# Reshaping a nanobody against a LAGLIDADG homing endonuclease

The target was a bacterial protein containing a LAGLIDADG homing endonuclease domain, a fold known for cutting DNA.

Target sequence: MAIIRNAETIEAAKTLLRSYYERNGCIRFRQDQPEKGRLGGVELRFIVGNMNERREVSNALKVLSIPHGRVYRKQPTRRQWVVPLYTRVNIVRLLQLVQPENHENLLQRIQEIIKRKSKSESKLLDQN

Starting nanobody: QVQLVESGGGSVQAGGSLRLSCAASGRTSSIDWMAWFRQAPGKERENVAVIWWTSGNAYYAESVKGRFTISRDNAKNTVYLQMNSLKPEDTAVYYCAAIEIDDDDGTTAPVKLYWGQGTQVTVSS

In silico complex, binder last:
Amino acid sequence: MAIIRNAETIEAAKTLLRSYYERNGCIRFRQDQPEKGRLGGVELRFIVGNMNERREVSNALKVLSIPHGRVYRKQPTRRQWVVPLYTRVNIVRLLQLVQPENHENLLQRIQEIIKRKSKSESKLLDQN
Amino acid sequence: QVQLVESGGGSVQAGGSLRLSCAASGRTSSIDWMAWFRQAPGKERENVAVIWWTSGNAYYAESVKGRFTISRDNAKNTVYLQMNSLKPEDTAVYYCAAIEIDDDDGTTAPVKLYWGQGTQVTVSS
């Protein structure tokens, strides 16, 4: 029997992720390294301290149909792991659905990265 | 199947407190989340709070943070919503919900949603 996701379960996932992000989430904007031909990128992180928290975040993202990257250890000496989002599409979707504090500013910064990367790709195609 | 029974609604003056209860019965071992929703007159139903069933970790809508607390009692299969510093805008029918997420495959997770009948909360100024 197929179960159809509904608006209420999506809203509950948004509540969980918004509260979790504001407590234990962050976005990392990497610096440009033009001498190495690298433009900076973006990573959204949910910092988790145990298996229950990992499952809570992963399941809520699954309800929103937002895949995450492989969970990794933040530091070898601490019980902290990262549930990451690496793609700009998934980060934008999370920010638009969950709308954490200051999401409009974060979206603007990501849009600027998208514009810079598009220009860089156009330059590469012209050289080839 | 899961059956949910809410209790604890009523009338209170602004600034007051109420405690809602939601007793779950039936196939409760498959529940992933319990949640409270509310629907005010003329408005769409909104999520108020979510609790992860196994860990007890709780998450809140911005409109109720600092005033409402969701909690559970494992022995009674019961979830509570403690509502403090109530305001007239908290007036609504409050619904308990149980959410089961099927993580069977690599596709979008199917979700089962169970509802209680709702309990009225009225906050007068």

The site lay mainly on two helical stretches of the target, N6 to R23 and N52 to V63. Numbering is sequential along each chain and follows no antibody scheme. All structures and binding effects here were computed, not measured. Each step modified the baseline, the best design up to that point.

## Step 1: V50I and A109D

The binder's V50, in CDR2, rested against target A12 and T15, while A109 in CDR3 touched K62. With both replacements, predicted recognition deteriorated. No reliable pose emerged, so crowding by isoleucine and the cost of a new charge both remained guesses.

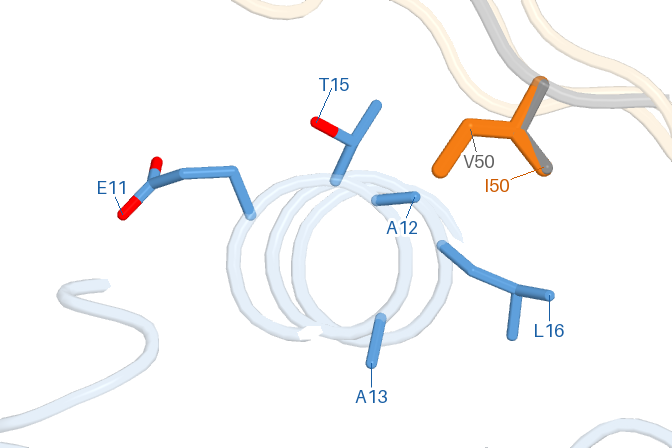
V50I overlaid on the earlier pose near target A12 and T15, with the old side chain gray, the new one orange and target residues blue. Throughout, dashed lines are the polar contacts of just the one model drawn; the text goes by what most predictions agree on, which may be fewer bonds.

## Step 2: T107P

T107 in CDR3 had no steady target contact. Carrying proline, the nanobody was predicted to bind more strongly, and it became the baseline. P107 only grazed target K62 and S65, while binder I99 and L113 loosened from T9. Contacts hardly explained the gain; proline may have stiffened the loop in a useful shape.

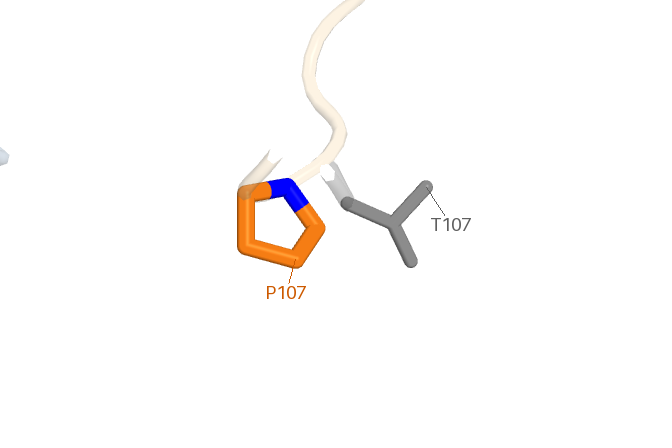
T107P, with no target residue close enough to draw.

## Step 3: D32S and P107N

D32 in CDR1 lacked a steady partner, and P107 brushed target K62 and S65. The modelled interaction was severely undermined, leaving no trustworthy pose. Losing proline's rigidity was one possible cause, inseparable here from D32S.

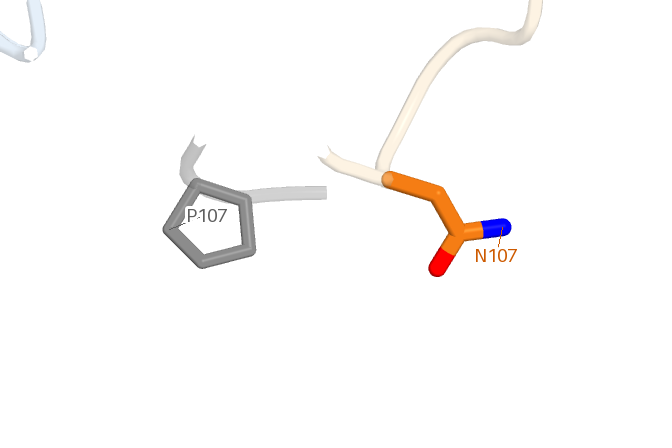
P107N overlaid on the earlier pose, with no target residue in range.

## Step 4: I101L and D103E

In CDR3, I101 touched target V63, and D103 formed a salt bridge with K62. These replacements greatly hindered predicted binding, and the pose became uncertain. Both preserved chemical character, suggesting that branching or reach mattered at one position or both.

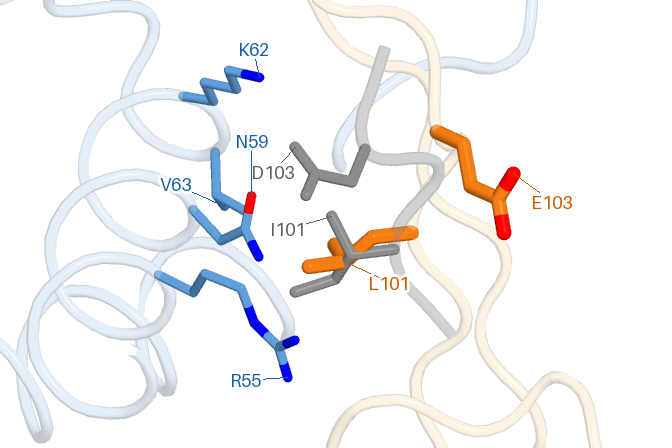
I101L and D103E near target N59, K62 and V63.

## Step 5: P107L

This step changed only P107, with its faint contacts to target K62 and S65. By the model's reckoning, the variant was a much weaker binder, without a dependable pose. Leucine is also nonpolar, so proline's value probably lay in constraining the backbone.

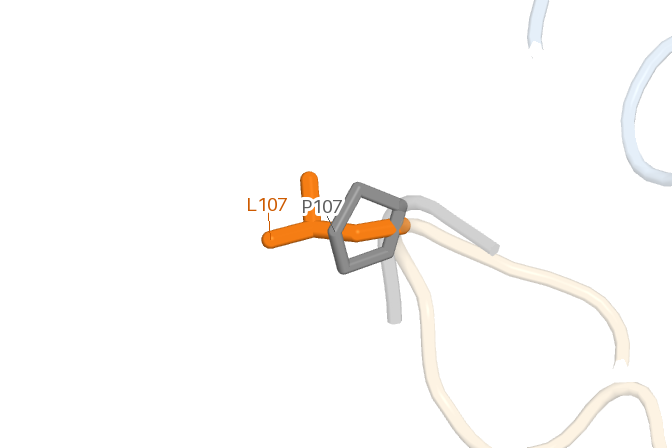
P107L, with no target residue near enough to show.

## Step 6: W33F and N57L

W33 in CDR1 covered target A12, A13, L16 and A60, and N57 in CDR2 hydrogen-bonded to E56. Modelling suggested a large loss of affinity and gave no convincing pose. Phenylalanine offers less surface and leucine's side chain cannot hydrogen-bond, so either could have been responsible.

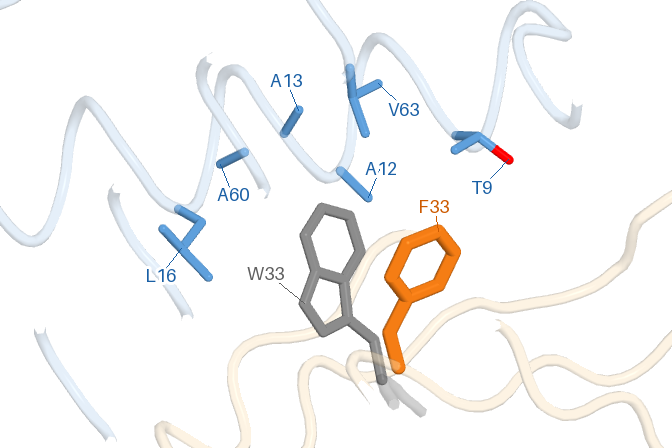
W33F beside target A12, A13, L16 and A60.

## Step 7: D104L

D104 in CDR3 made a backbone hydrogen bond with target K62. With leucine, predicted recognition deteriorated sharply and no pose was credible. A backbone bond needs no particular side chain, so the bulky hydrophobe may instead have disturbed the loop.

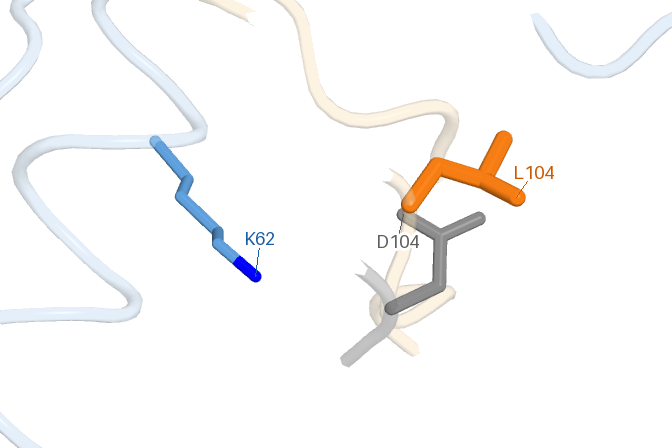
D104L next to target K62.

## Step 8: W52R and I99W

W52 in CDR2 lay against target R55, E56 and N59, while I99 in CDR3 skimmed T9 and A12. Carrying both replacements, the nanobody was predicted to be far weaker, with no settled pose. Arginine might have been repelled by R55, or the new tryptophan might not have fitted.

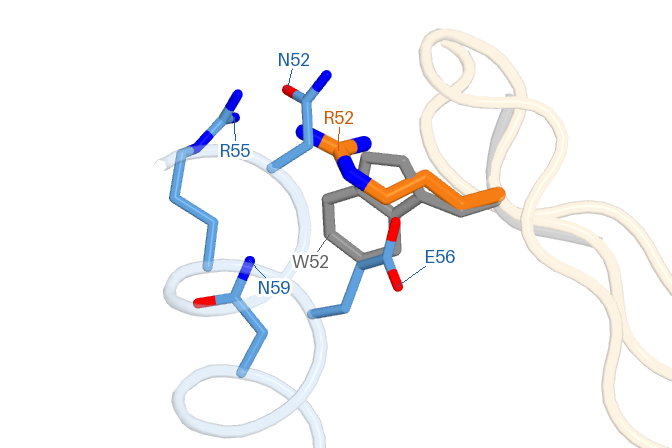
W52R overlaid on the earlier pose near target R55, E56 and N59.

## Step 9: D32T and W52T

D32 still had no steady contact, and W52 still lay against target R55, E56 and N59. The modelled interaction was greatly reinforced, making this the baseline. T52 hydrogen-bonded to E56, T32 lightly touched N59, and the backbone bond to K62 passed from binder D104 to D103. A small hydroxyl group plausibly suited E56's carboxylate better than a large ring, although this step could not divide the credit.

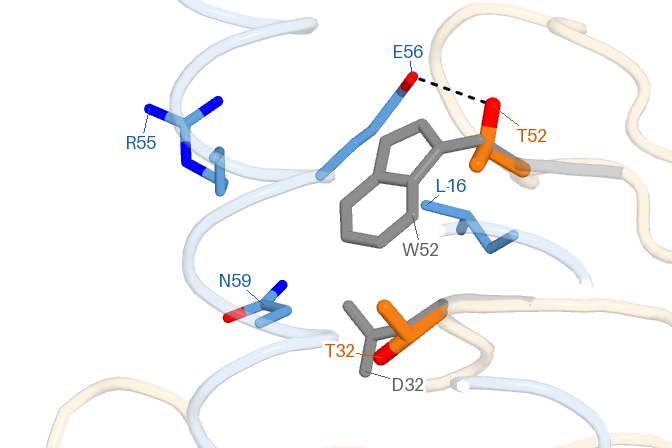
D32T and W52T near target R55, E56 and N59.

## Step 10: I101S

I101 now contacted target N59 and V63. Serine badly hindered predicted binding, and the complex could not be placed reliably. Such a small polar side chain probably left V63 without its hydrophobic partner.

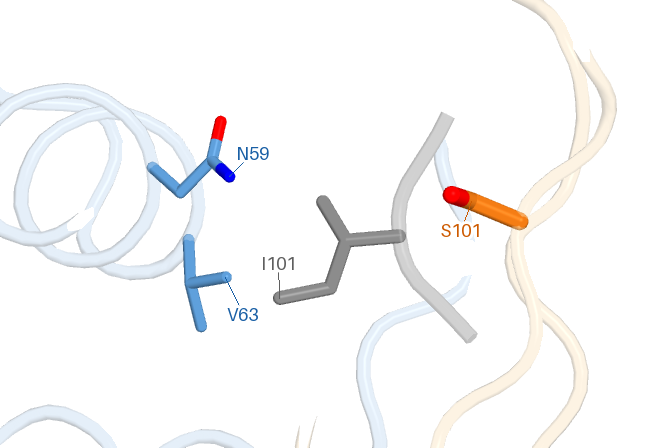
I101S overlaid on the earlier pose beside target N59 and V63.

## Step 11: W33Y and P110I

W33 covered the patch around target L16 and A60, and P110 in CDR3 touched I3. The model rated this variant a much weaker binder and found no firm pose. Reduced ring coverage or a looser loop could each explain that.

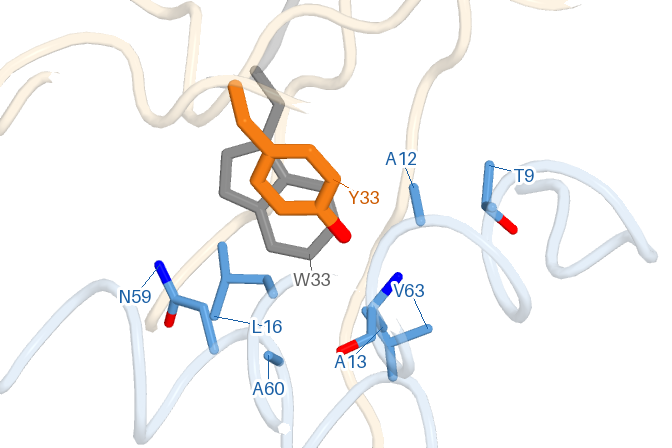
W33Y among target A12, A13, L16 and A60.

## Step 12: T52W and P110D

T52 hydrogen-bonded to target E56, and P110 rested on I3. Modelling suggested that the binder lost considerable affinity. W52 touched S19, Y20 and E56 without that hydrogen bond, D110 scarcely reached I3, and binder E62 left target R18. Tryptophan's new neighbours suggested a shifted pose, and aspartate was probably a poor partner for isoleucine.

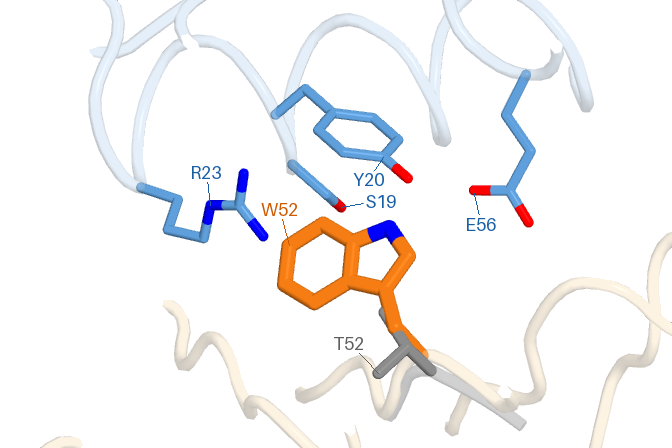
T52W near target S19, Y20 and E56, with the old binder laid onto the new pose.

## Step 13: W33L and T108P

W33 again spanned target A12, A13, L16 and A60, while T108 in CDR3 contacted S65. Predicted recognition deteriorated greatly, with no believable pose. Leucine may have underfilled the patch, or proline may have distorted the loop.

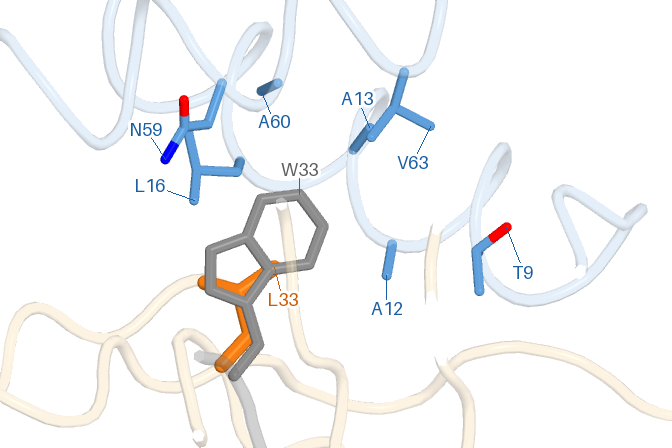
W33L facing target A12, A13, L16 and A60.

## Step 14: D104G and V111T

In CDR3, D104 no longer had a steady contact, and V111 touched target T9. Carrying this pair, the nanobody was predicted to bind more strongly and became the baseline. G104 took the backbone bond to K62 back from D103, T111 stayed against T9, and binder Y59 lost contact with T15. Glycine may have allowed a turn that leucine could not, while threonine kept valine's shape with added polarity. Neither was tested alone.

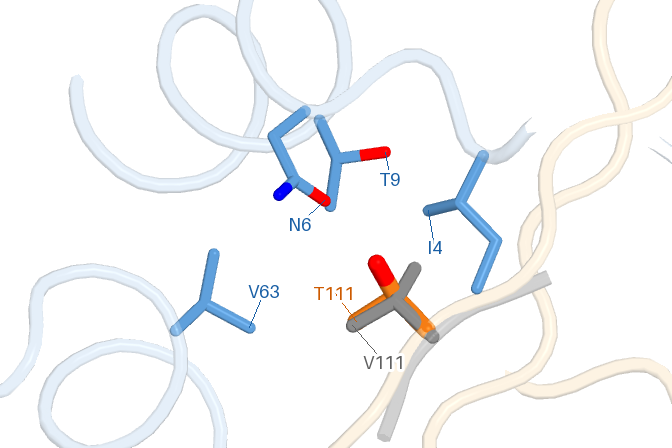
V111T near target I4, N6, T9 and V63.

## Step 15: T52W

T52, hydrogen-bonded to target E56, was the only residue changed. The modelled interaction was severely undermined. W52 touched E56 and N59 but lacked the bond, while binder S55 left target N52 and binder E62 left R18. This isolated threonine's advantage and suggested that tryptophan's bulk displaced neighbouring contacts.

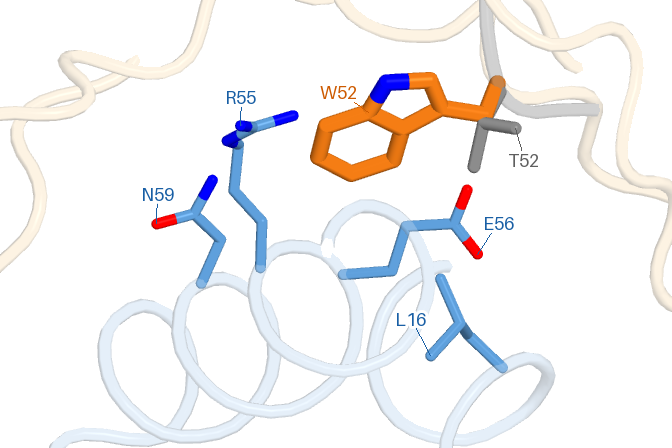
T52W beside target R55, E56 and N59.

## Step 16: Y59R

The binder's Y59, in CDR2, touched target L16, S19, Y20 and R23 and hydrogen-bonded to E56. Arginine greatly hindered predicted binding. R59 formed hydrogen bonds to S19 and Y20, and binder W33 and V50 gained contacts, but the E56 bond and binder E62's contact with R18 disappeared. Those losses, plus a positive charge beside R23, probably outweighed the gains.

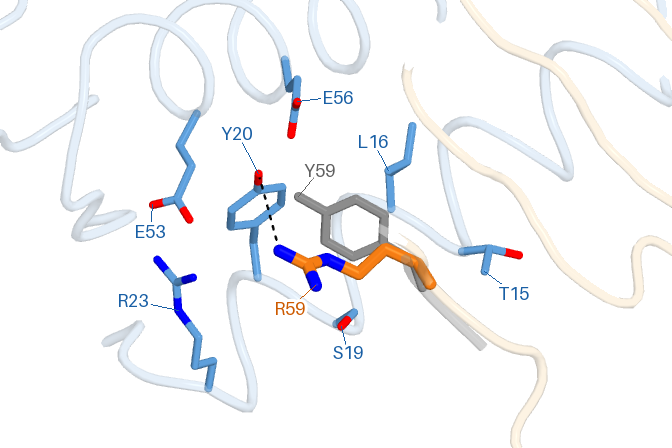
Y59R among target L16, S19, Y20, R23 and E56.

## The resulting design

The best design came from step 14 and carried D32T, W52T, D104G, T107P and V111T. Its predicted binding was far better than at the start, with a confidently modelled interface.

Final nanobody: QVQLVESGGGSVQAGGSLRLSCAASGRTSSITWMAWFRQAPGKERENVAVITWTSGNAYYAESVKGRFTISRDNAKNTVYLQMNSLKPEDTAVYYCAAIEIDDGDGPTAPTKLYWGQGTQVTVSS

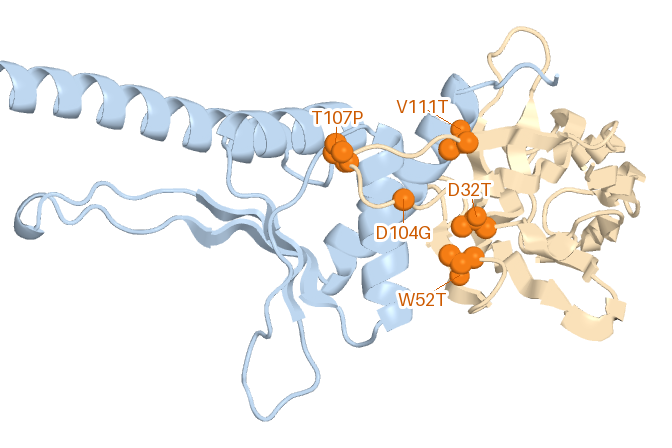
The final complex, with the target pale blue, the binder pale orange and side chains that differ from the start as orange spheres.

## What this target wants from a binder

The predictions favored hydrogen-bond donors around target E56, supplied by binder T52, S55, N57 and Y59. Position 52 preferred small, polar threonine to tryptophan, and position 59 preferred tyrosine to arginine beside target R23.

They also favored nonpolar cover: W33 over target A12, A13, L16 and A60, and I101 against V63. Every variant that replaced W33 fared much worse, though each carried a second replacement.

Around target K62, the favored CDR3 combined a salt bridge from D103, a backbone bond from G104 and a proline at 107 that probably shaped the loop. The predictions argued against serine at 101 and leucine at 104 or 107, and against assuming that a residue with few contacts is free to change.